The starting design is a 79-residue minibinder that sets a face of beta strands and neighboring loops against the SH3b domain-containing protein from Actinoplanes.

Target: MAAAVFVVPDAALAAGNNSISGTTNTNGTARQGALRHKTDTSAIKVNLQNNISDGLCLEFRNASTGATIGKEVCWYRGETGAHIIANSAGKQDFYIVFWPEDYTTGNRDRDFSGIAYY

Starting design: SVQITDAKARLRDDGKLAARLRLSGNPANRTYDVHAYRADDVEVARGPLQPGIEPIIVVLDPTDEVDPNATYRLELVEV

Predicted structure:
């Protein structure tokens, strides 16, 4: 599993949150994370927790079709916090695809982590 | 055929033009370059398209002066 996910309930969060983490490519190209499963029709949100020197953009994409679920969200250099990807999205398998927001320089501090709700 | 459906470009610190692209069609089994043109159709940069997970980054080497504040038109050119 690309992210170690275990559900430790606080009951309001247990069904819908997963740790996410990764490293962007130094040349700015996109990377695809691990296969994930959306099991209800709730919203999709990402709360970015760690500082990213070159920023981060990401999309959720249906695993079968590649179609974008909701919208692309981006954090600029030094930003953290939550963005809503979709107010509702159907049950489906998906990948998180991600890339640095600043694609003009090499990413020296290219790691990110946070919580995805889906 | 393969077409650019979304494009953004920024000037890198090393003077090259980085383009971030989305495509329609399948670029596999064909070779493309990307060319950047000014509004007066002068080519200012070019570089090879590398297939990959979208959005795709193409690094364009300048062939003329690149103004960091200008808008450029990008074209796929089959090689």
């Amino acid at each position: 599993m690309a992210a170690a996910v275990f559900v430790v309930p606080d009951a309001a969060l247990a069904a819908g949150n997963n740790s996410i983490s990764g490293t962007t490519n130094t040349n700015g190209t996109a990377r695809q994370g691990a296969l994930r499963h959306k099991t209800d029709t709730s919203a999709i949100k990402v709360n970015l927790q760690n500082n990213i020197s070159d920023g981060l953009c990401l999309e959720f994409r249906n695993a079968s079709t590649g179609a974008t679920i909701g919208k692309e969200v981006c954090w600029y250099r030094g930003e953290t916090g939550a963005h809503i990807i979709a107010n509702s999205a159907g049950k489906q398998d998906f990948y998180i695809v991600f890339w640095p927001e600043d694609y003009t320089t090499g990413n020296r501090d290219r790691d990110f982590s946070g919580i995805a709700y889906y | 055929s393969v077409q650019i459906t979304d494009a953004k470009a920024r000037l890198r610190d090393d003077g090259k033009l980085a383009a971030r692209l989305r495509l329609s069609g399948n670029p596999a089994n064909r070779t493309y370059d990307v060319h950047a043109y000014r509004a007066d159709d002068v080519e200012v940069a070019r570089g090879p398209l590398q297939p990959g997970i979208e959005p795709i980054i193409v690094v364009l080497d300048p062939t003329d002066e690149v103004d960091p504040n200008a808008t450029y038109r990008l074209e796929l050119v089959e090689v």

The binder's R10 forms salt bridges with the target's E101 and D102 and lies against Y103 and T104. Along the same target loop, binder R12 touches T104 and A18 touches Y103. Binder R20 rests on the target's W99 and Y103 and hydrogen-bonds to its P100 backbone, while R22 pairs with the target's E59 and E72, close to its positively charged R61.

Further along the binder, I53 meets the target's A30, E54 makes a backbone hydrogen bond to R61, P55 sits on W99, and I57 covers G28, T29 and Y103.

All structures and effects described here are a structural model's predictions, plausible but untested by experiment. Mutations are always in the binder, and each mutant is compared with the template, the best design so far.

## Mutant 1

What happens when we combine R10P, R22L and I57V?

Prediction: Affinity is computed to fall sharply, and no reliable pose emerges. Proline and leucine cannot replace the arginines' salt bridges to the target's acidic residues, and valine offers less surface to its G28 and T29. Proline may also disrupt the binder's first strand.

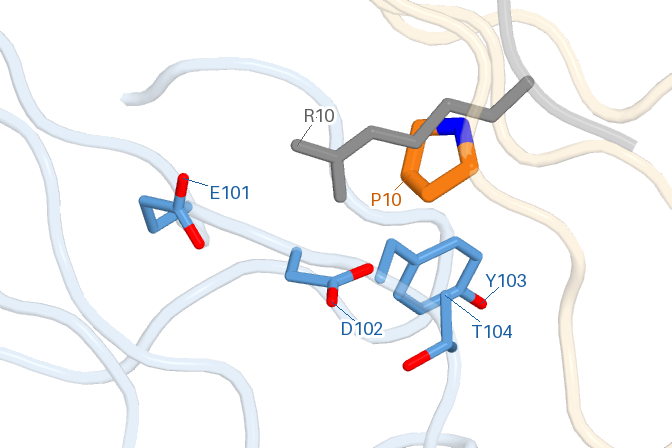
R10P near target E101, D102, Y103 and T104, with the old side chain gray, the new one orange and target residues blue. Here and below, any dashes link polar atoms that lie close in one sampled model; some don't hold up in repeat predictions, and the text doesn't count them.

## Mutant 2

How do R20I, P55H and I57A fare together?

Prediction: They are expected to destabilize the complex greatly, leaving its arrangement uncertain. All three original residues touch the target's W99 or Y103. Isoleucine cannot supply arginine's side-chain hydrogen bond and alanine removes most of a nonpolar contact, so several losses may add up.

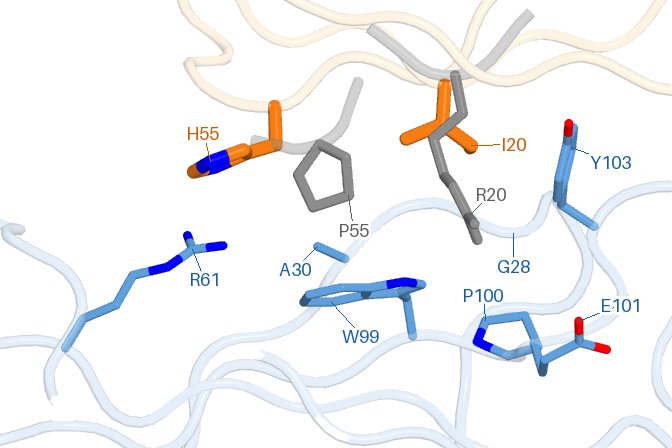
P55H and R20I laid onto the template's pose, near target W99, P100 and Y103.

## Mutant 3

What about R10K, R20M and I57M?

Prediction: Computed affinity is essentially unchanged. K10 stays against the target's Y103 and T104 without the salt bridges, while both methionines keep only Y103. Long, flexible side chains may be adequate substitutes, but the contacts do not explain why these losses cost so little.

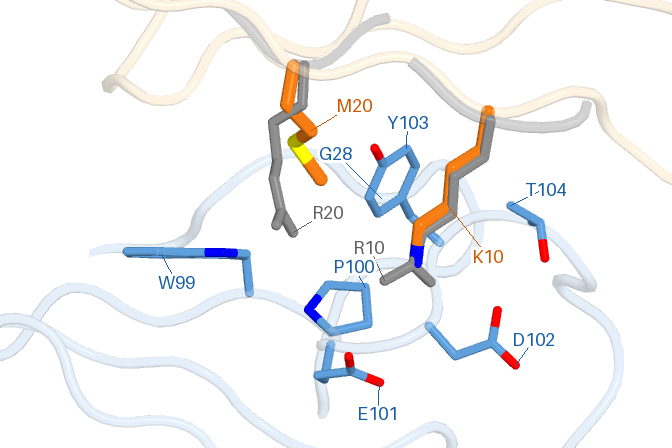
R10K and R20M beside target W99 and the loop from P100 to T104.

## Mutant 4

Where do K8Y, A9L and R12Y take us?

Prediction: The combination is computed to be unfavorable. Positions 8 and 9 lose their faint contact with the target's Y103, and position 12 trades T104 for Y103. Binder R10 now leans on D102 but loses its salt bridge to E101. Removing two positive charges near an acidic loop may contribute.

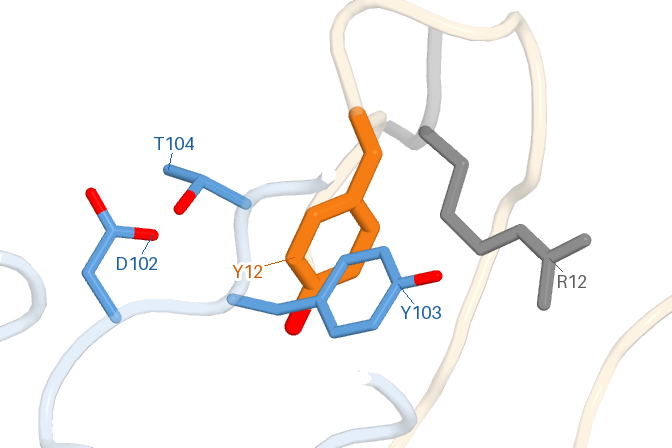
R12Y near target D102, Y103 and T104, with the old binder laid onto the new pose.

## Mutant 5

Suppose we make R20N, R22E and P55Y?

Prediction: Modelled affinity is far lower, with no dependable placement of the binder. R22E puts a negative charge where arginine paired with the target's E59 and E72, probably turning attraction into repulsion. The other two mutations alter residues that rest on its W99.

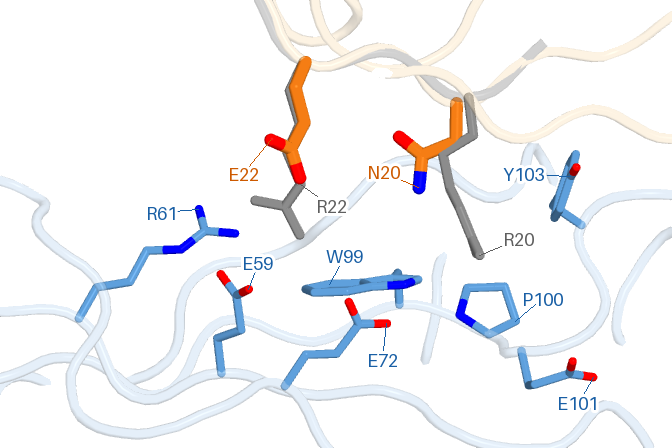
R20N and R22E laid onto the template's pose, near target E59, R61, E72 and W99.

## Mutant 6

What does R10K do alongside N26D and A28S?

Prediction: Predicted affinity is higher, and this mutant becomes the template. K10 again keeps the target's Y103 and T104 while giving up the salt bridges. Binder loop positions 26 and 28 make no lasting target contact before or after, so the contacts leave the gain unexplained.

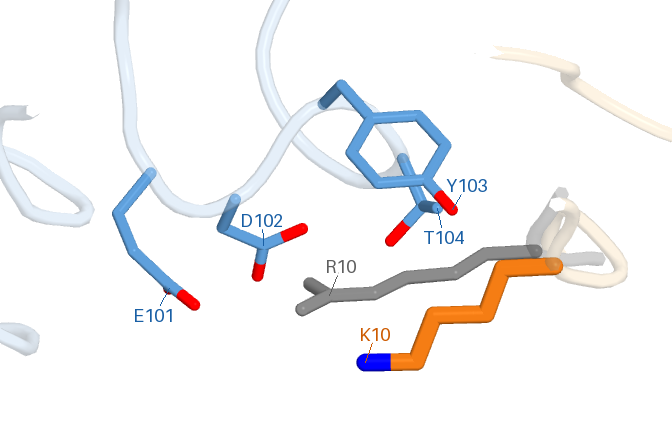
R10K beside target E101, D102, Y103 and T104.

## Mutant 7

Does I57L alone make a difference?

Prediction: It is computed to be favorable and is carried forward. Leucine keeps the target's G28 and T29 but releases Y103. Binder R12 now touches that tyrosine, and K8 gains a backbone hydrogen bond to it and a salt bridge with the target's E72. Moving the side chain's branch point may let the neighboring strands settle differently.

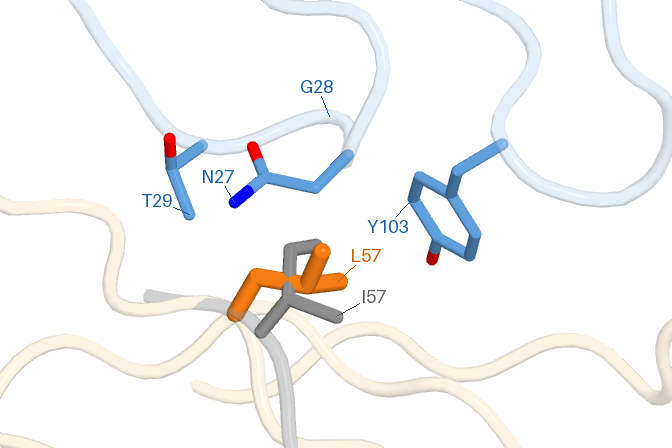
I57L near target N27, G28, T29 and Y103.

## Mutant 8

What follows from Q3T?

Prediction: Expected affinity stays about the same, and so does the template. One polar residue replaces another near the binder's N-terminus, and neither steadily touches the target.

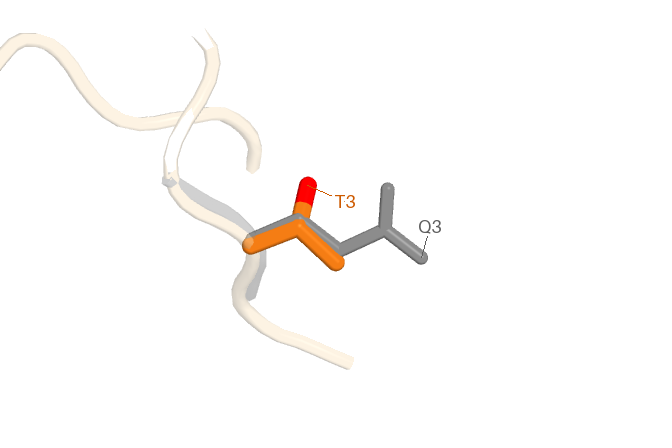
Q3T, with no target residue close enough to draw.

## Mutant 9

How does the complex respond to L11V, R20L and I53M?

Prediction: These mutations are predicted to destabilize it. In the template, R20 hydrogen-bonds to the target backbone at both G28 and P100. Leucine loses these bonds and W99, keeping only Y103. M53 adds the target's V97 to the A30, R31 and Q32 that isoleucine covers, apparently without making up the difference. Position 11 stays out of contact, and binder K8 and R12 lose their links to Y103.

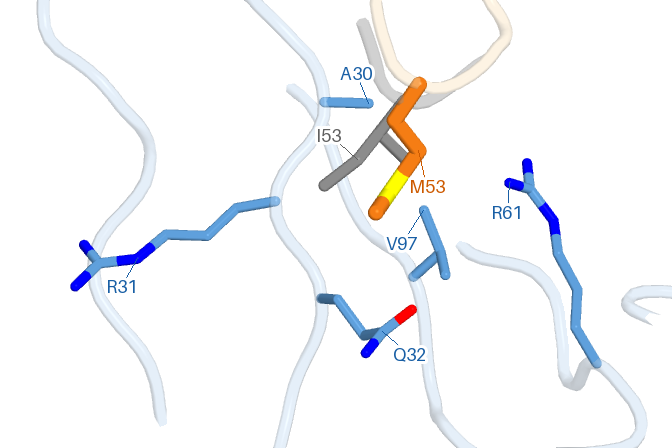
I53M near target A30, R31, Q32 and V97.

## Mutant 10

R20K, R22K and E54D all preserve charge, so what do they do?

Prediction: Computed affinity is lower. K20 retains the target's W99 and Y103 and bonds to the backbone from P100 to D102, but loses G28. K22 reaches E59 but not E72, while D54 keeps the backbone bond to R61. Binder K8, I53 and L57 also shed contacts. Arginine's broad tip probably spans partners that lysine cannot.

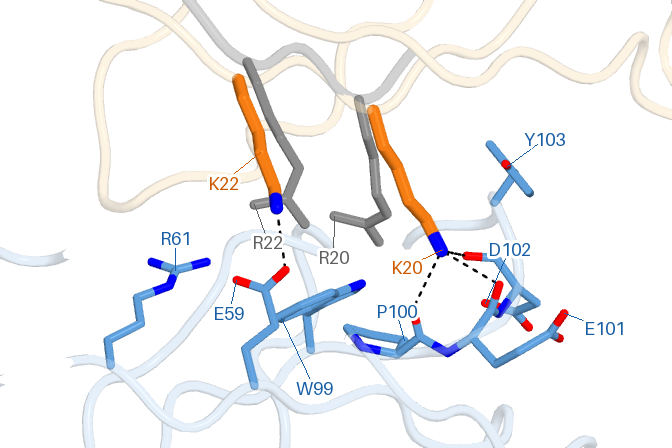
R20K and R22K near target E59, R61, W99, P100 and Y103.

## Mutant 11

What comes of L11Q, R12M and R20L?

Prediction: The set is computed to be strongly unfavorable, and the binder shifts position. L20 again keeps only the target's Y103, M12 moves from Y103 to T104, and Q11 makes no lasting contact. Binder K8 loses its backbone bond to Y103. The missing hydrogen bonds may have helped fix the pose.

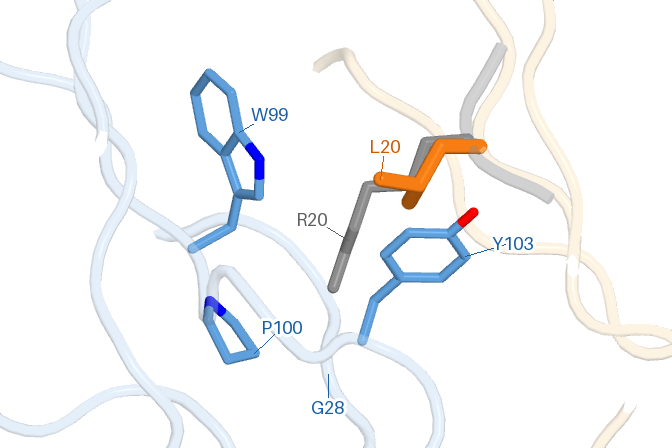
R20L near target G28, W99, P100 and Y103.

## Mutant 12

And if we try L11Y, I53M and P55M?

Prediction: Predicted affinity drops steeply, and the model cannot place the binder reliably. I53M is compatible with a defined pose in mutant 9, so suspicion falls on replacing the proline against the target's W99, or on adding bulk at position 11.

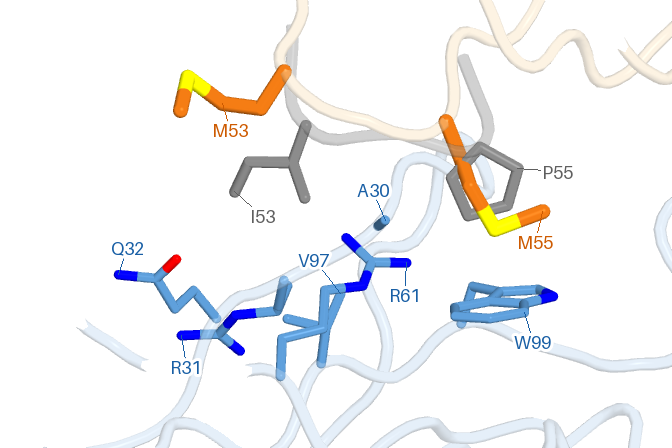
I53M and P55M laid onto the template's pose, near target A30, V97 and W99.

## Mutant 13

What is the effect of R12I, V58A and L60K?

Prediction: A large destabilization is predicted, with no trustworthy pose. Of the original residues, only R12 touches the target, at Y103. V58 and L60 are nonpolar strand residues that may support the binder's core, so shrinking one and charging the other could disturb its fold.

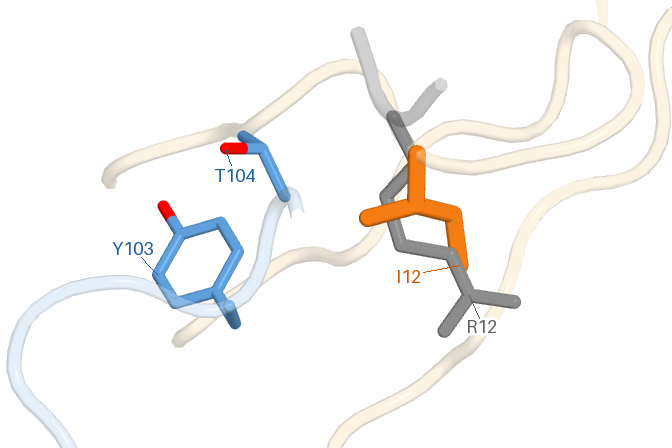
R12I laid onto the template's pose, near target Y103 and T104.

## Mutant 14

How do R20L, I53V and L57F compare with the template?

Prediction: Their modelled affinity is much lower. L20 lacks arginine's hydrogen bonds, and the smaller V53 exchanges the target's A30, R31 and Q32 for V97. F57 keeps G28 and gains N27 and Y103 but leaves T29, while binder K8 and R12 lose their links to Y103. With so much changing, we cannot judge the aromatic ring separately.

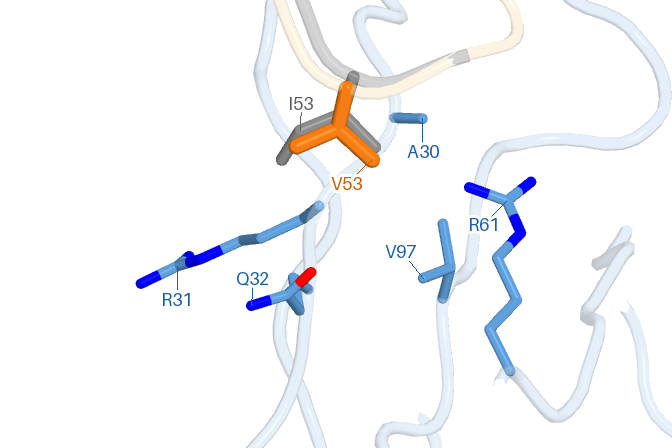
I53V near target A30, R31, Q32 and V97.

## Mutant 15

What do R12Q, P55S and L57M bring?

Prediction: They are computed to be highly unfavorable, and the pose is unresolved. Methionine at 57 is tolerated in mutant 3. Likelier causes are the lost charge at 12 and a small, polar serine replacing proline against the target's W99.

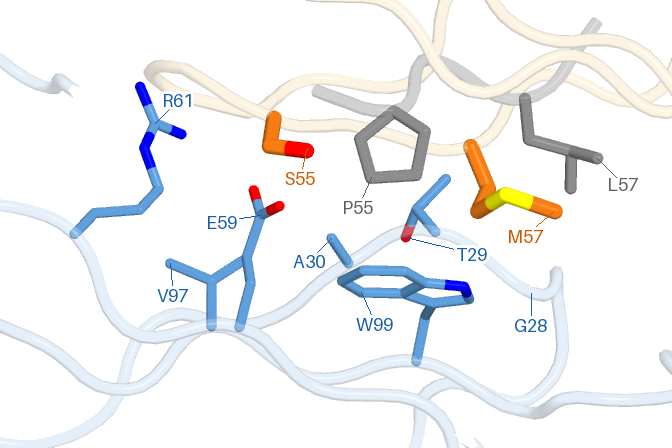
L57M and P55S near target G28, T29 and W99.

## Mutant 16

Where do E65T, N69D and L74H leave us?

Prediction: They are predicted to stabilize the complex, and all three enter the template. None of these positions, two in a loop and one in a strand, steadily touches the target before or after. An effect on the binder's own structure is possible, but the contacts offer no explanation.

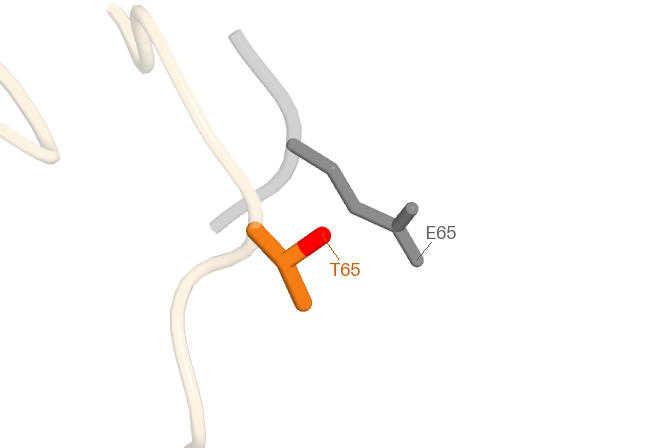
E65T, with no target residue near enough to show.

## Mutant 17

What should we expect from L11N, R20I and R22H?

Prediction: Computed affinity is far lower, and no clear pose remains. L11 only grazes the target's T104, so the arginines seem the larger loss. Isoleucine cannot make R20's bonds to the target backbone, and the shorter, mostly neutral histidine is poorly suited to bridging E59 and E72.

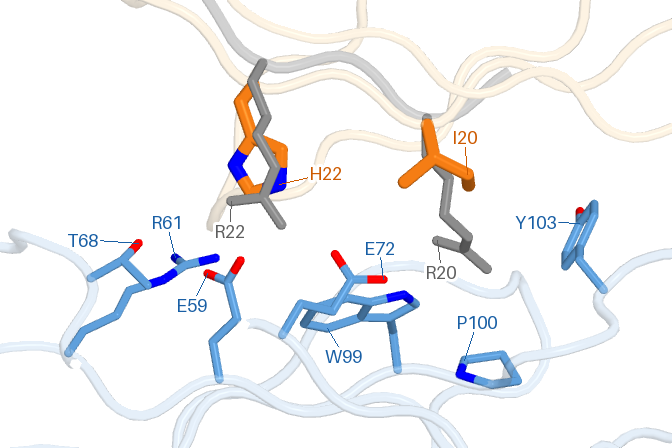
R20I and R22H near target E59, E72, W99 and P100.

## Mutant 18

What does P55Y do by itself?

Prediction: This one mutation is predicted to destabilize the complex severely, leaving no credible pose. Proline lays a compact ring against the target's W99 and restrains the binder's loop. Since histidine, methionine and serine also appear only in poorly faring mutants, that shape and rigidity probably matter more than size alone.

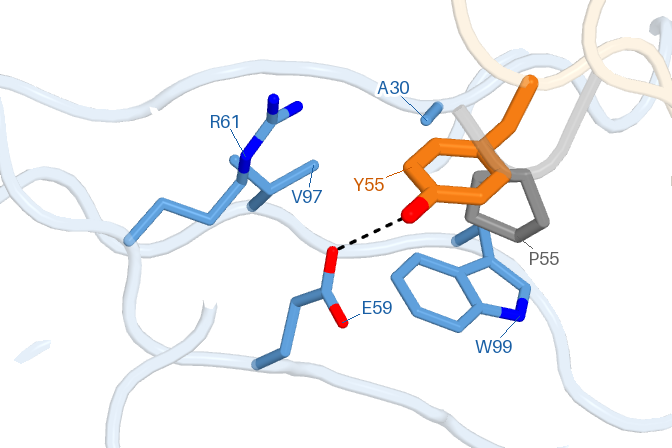
P55Y near target E59, R61, V97 and W99.

## Mutant 19

How do K10H, A18D and L57Y work together?

Prediction: Predicted affinity is higher, making this the new template. K10, which by now has a salt bridge to the target's D102, gives way to a histidine that nestles against E101 and D102 and hydrogen-bonds to E101's side chain and backbone. Y57 extends leucine's G28 contact to T29 and Y103, while D18 only brushes Y103.

Binder D13 gains contact with T104 and hydrogen bonds to T105, although K8 and R20 lose their links to Y103. The new polar contacts and broader ring plausibly outweigh these losses, but no single mutation can be credited.

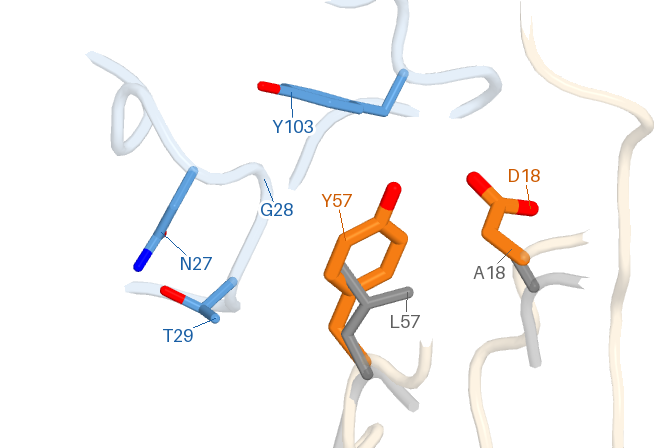
L57Y and A18D near target N27, G28, T29 and Y103.

## What the target wants

Mutant 19 is the best design overall, with a confidently modelled interface and predicted affinity far above the start. It carries R10H, A18D, N26D, A28S, I57Y, E65T, N69D and L74H.

Final design: SVQITDAKAHLRDDGKLDARLRLSGDPSNRTYDVHAYRADDVEVARGPLQPGIEPIYVVLDPTDTVDPDATYRHELVEV

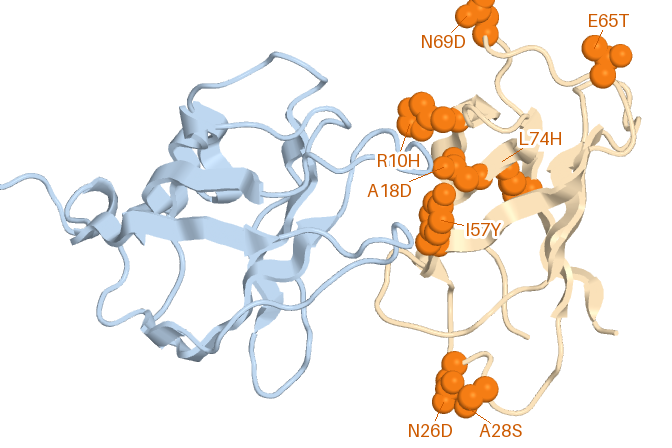
The final complex, with the target pale blue, the binder pale orange and side chains that differ from the start as orange spheres.

The predictions most clearly favor keeping binder P55 against the target's W99. They also favor R20, which joins W99 to the G28 and P100 backbones, and R22, which spans E59 and E72, although these arginines are only ever changed alongside other residues. Binder K8 adds a salt bridge to E72, I53 covers A30, and E54 makes a backbone bond to R61.

Along the target's loop from E101 to T105, the favored binder residues are polar: H10 bonding to E101, R12 against Y103, and D13 and D14 at T105. Position 10 does not need a full positive charge. Over the target's G28 and T29, leucine at 57 is predicted to beat isoleucine, and tyrosine suits the final combination.

The predictions argue against replacing P55, putting branched nonpolar residues at 20, removing the positive charge at 12 or 22, and disturbing the nonpolar strand residues that may hold the binder together.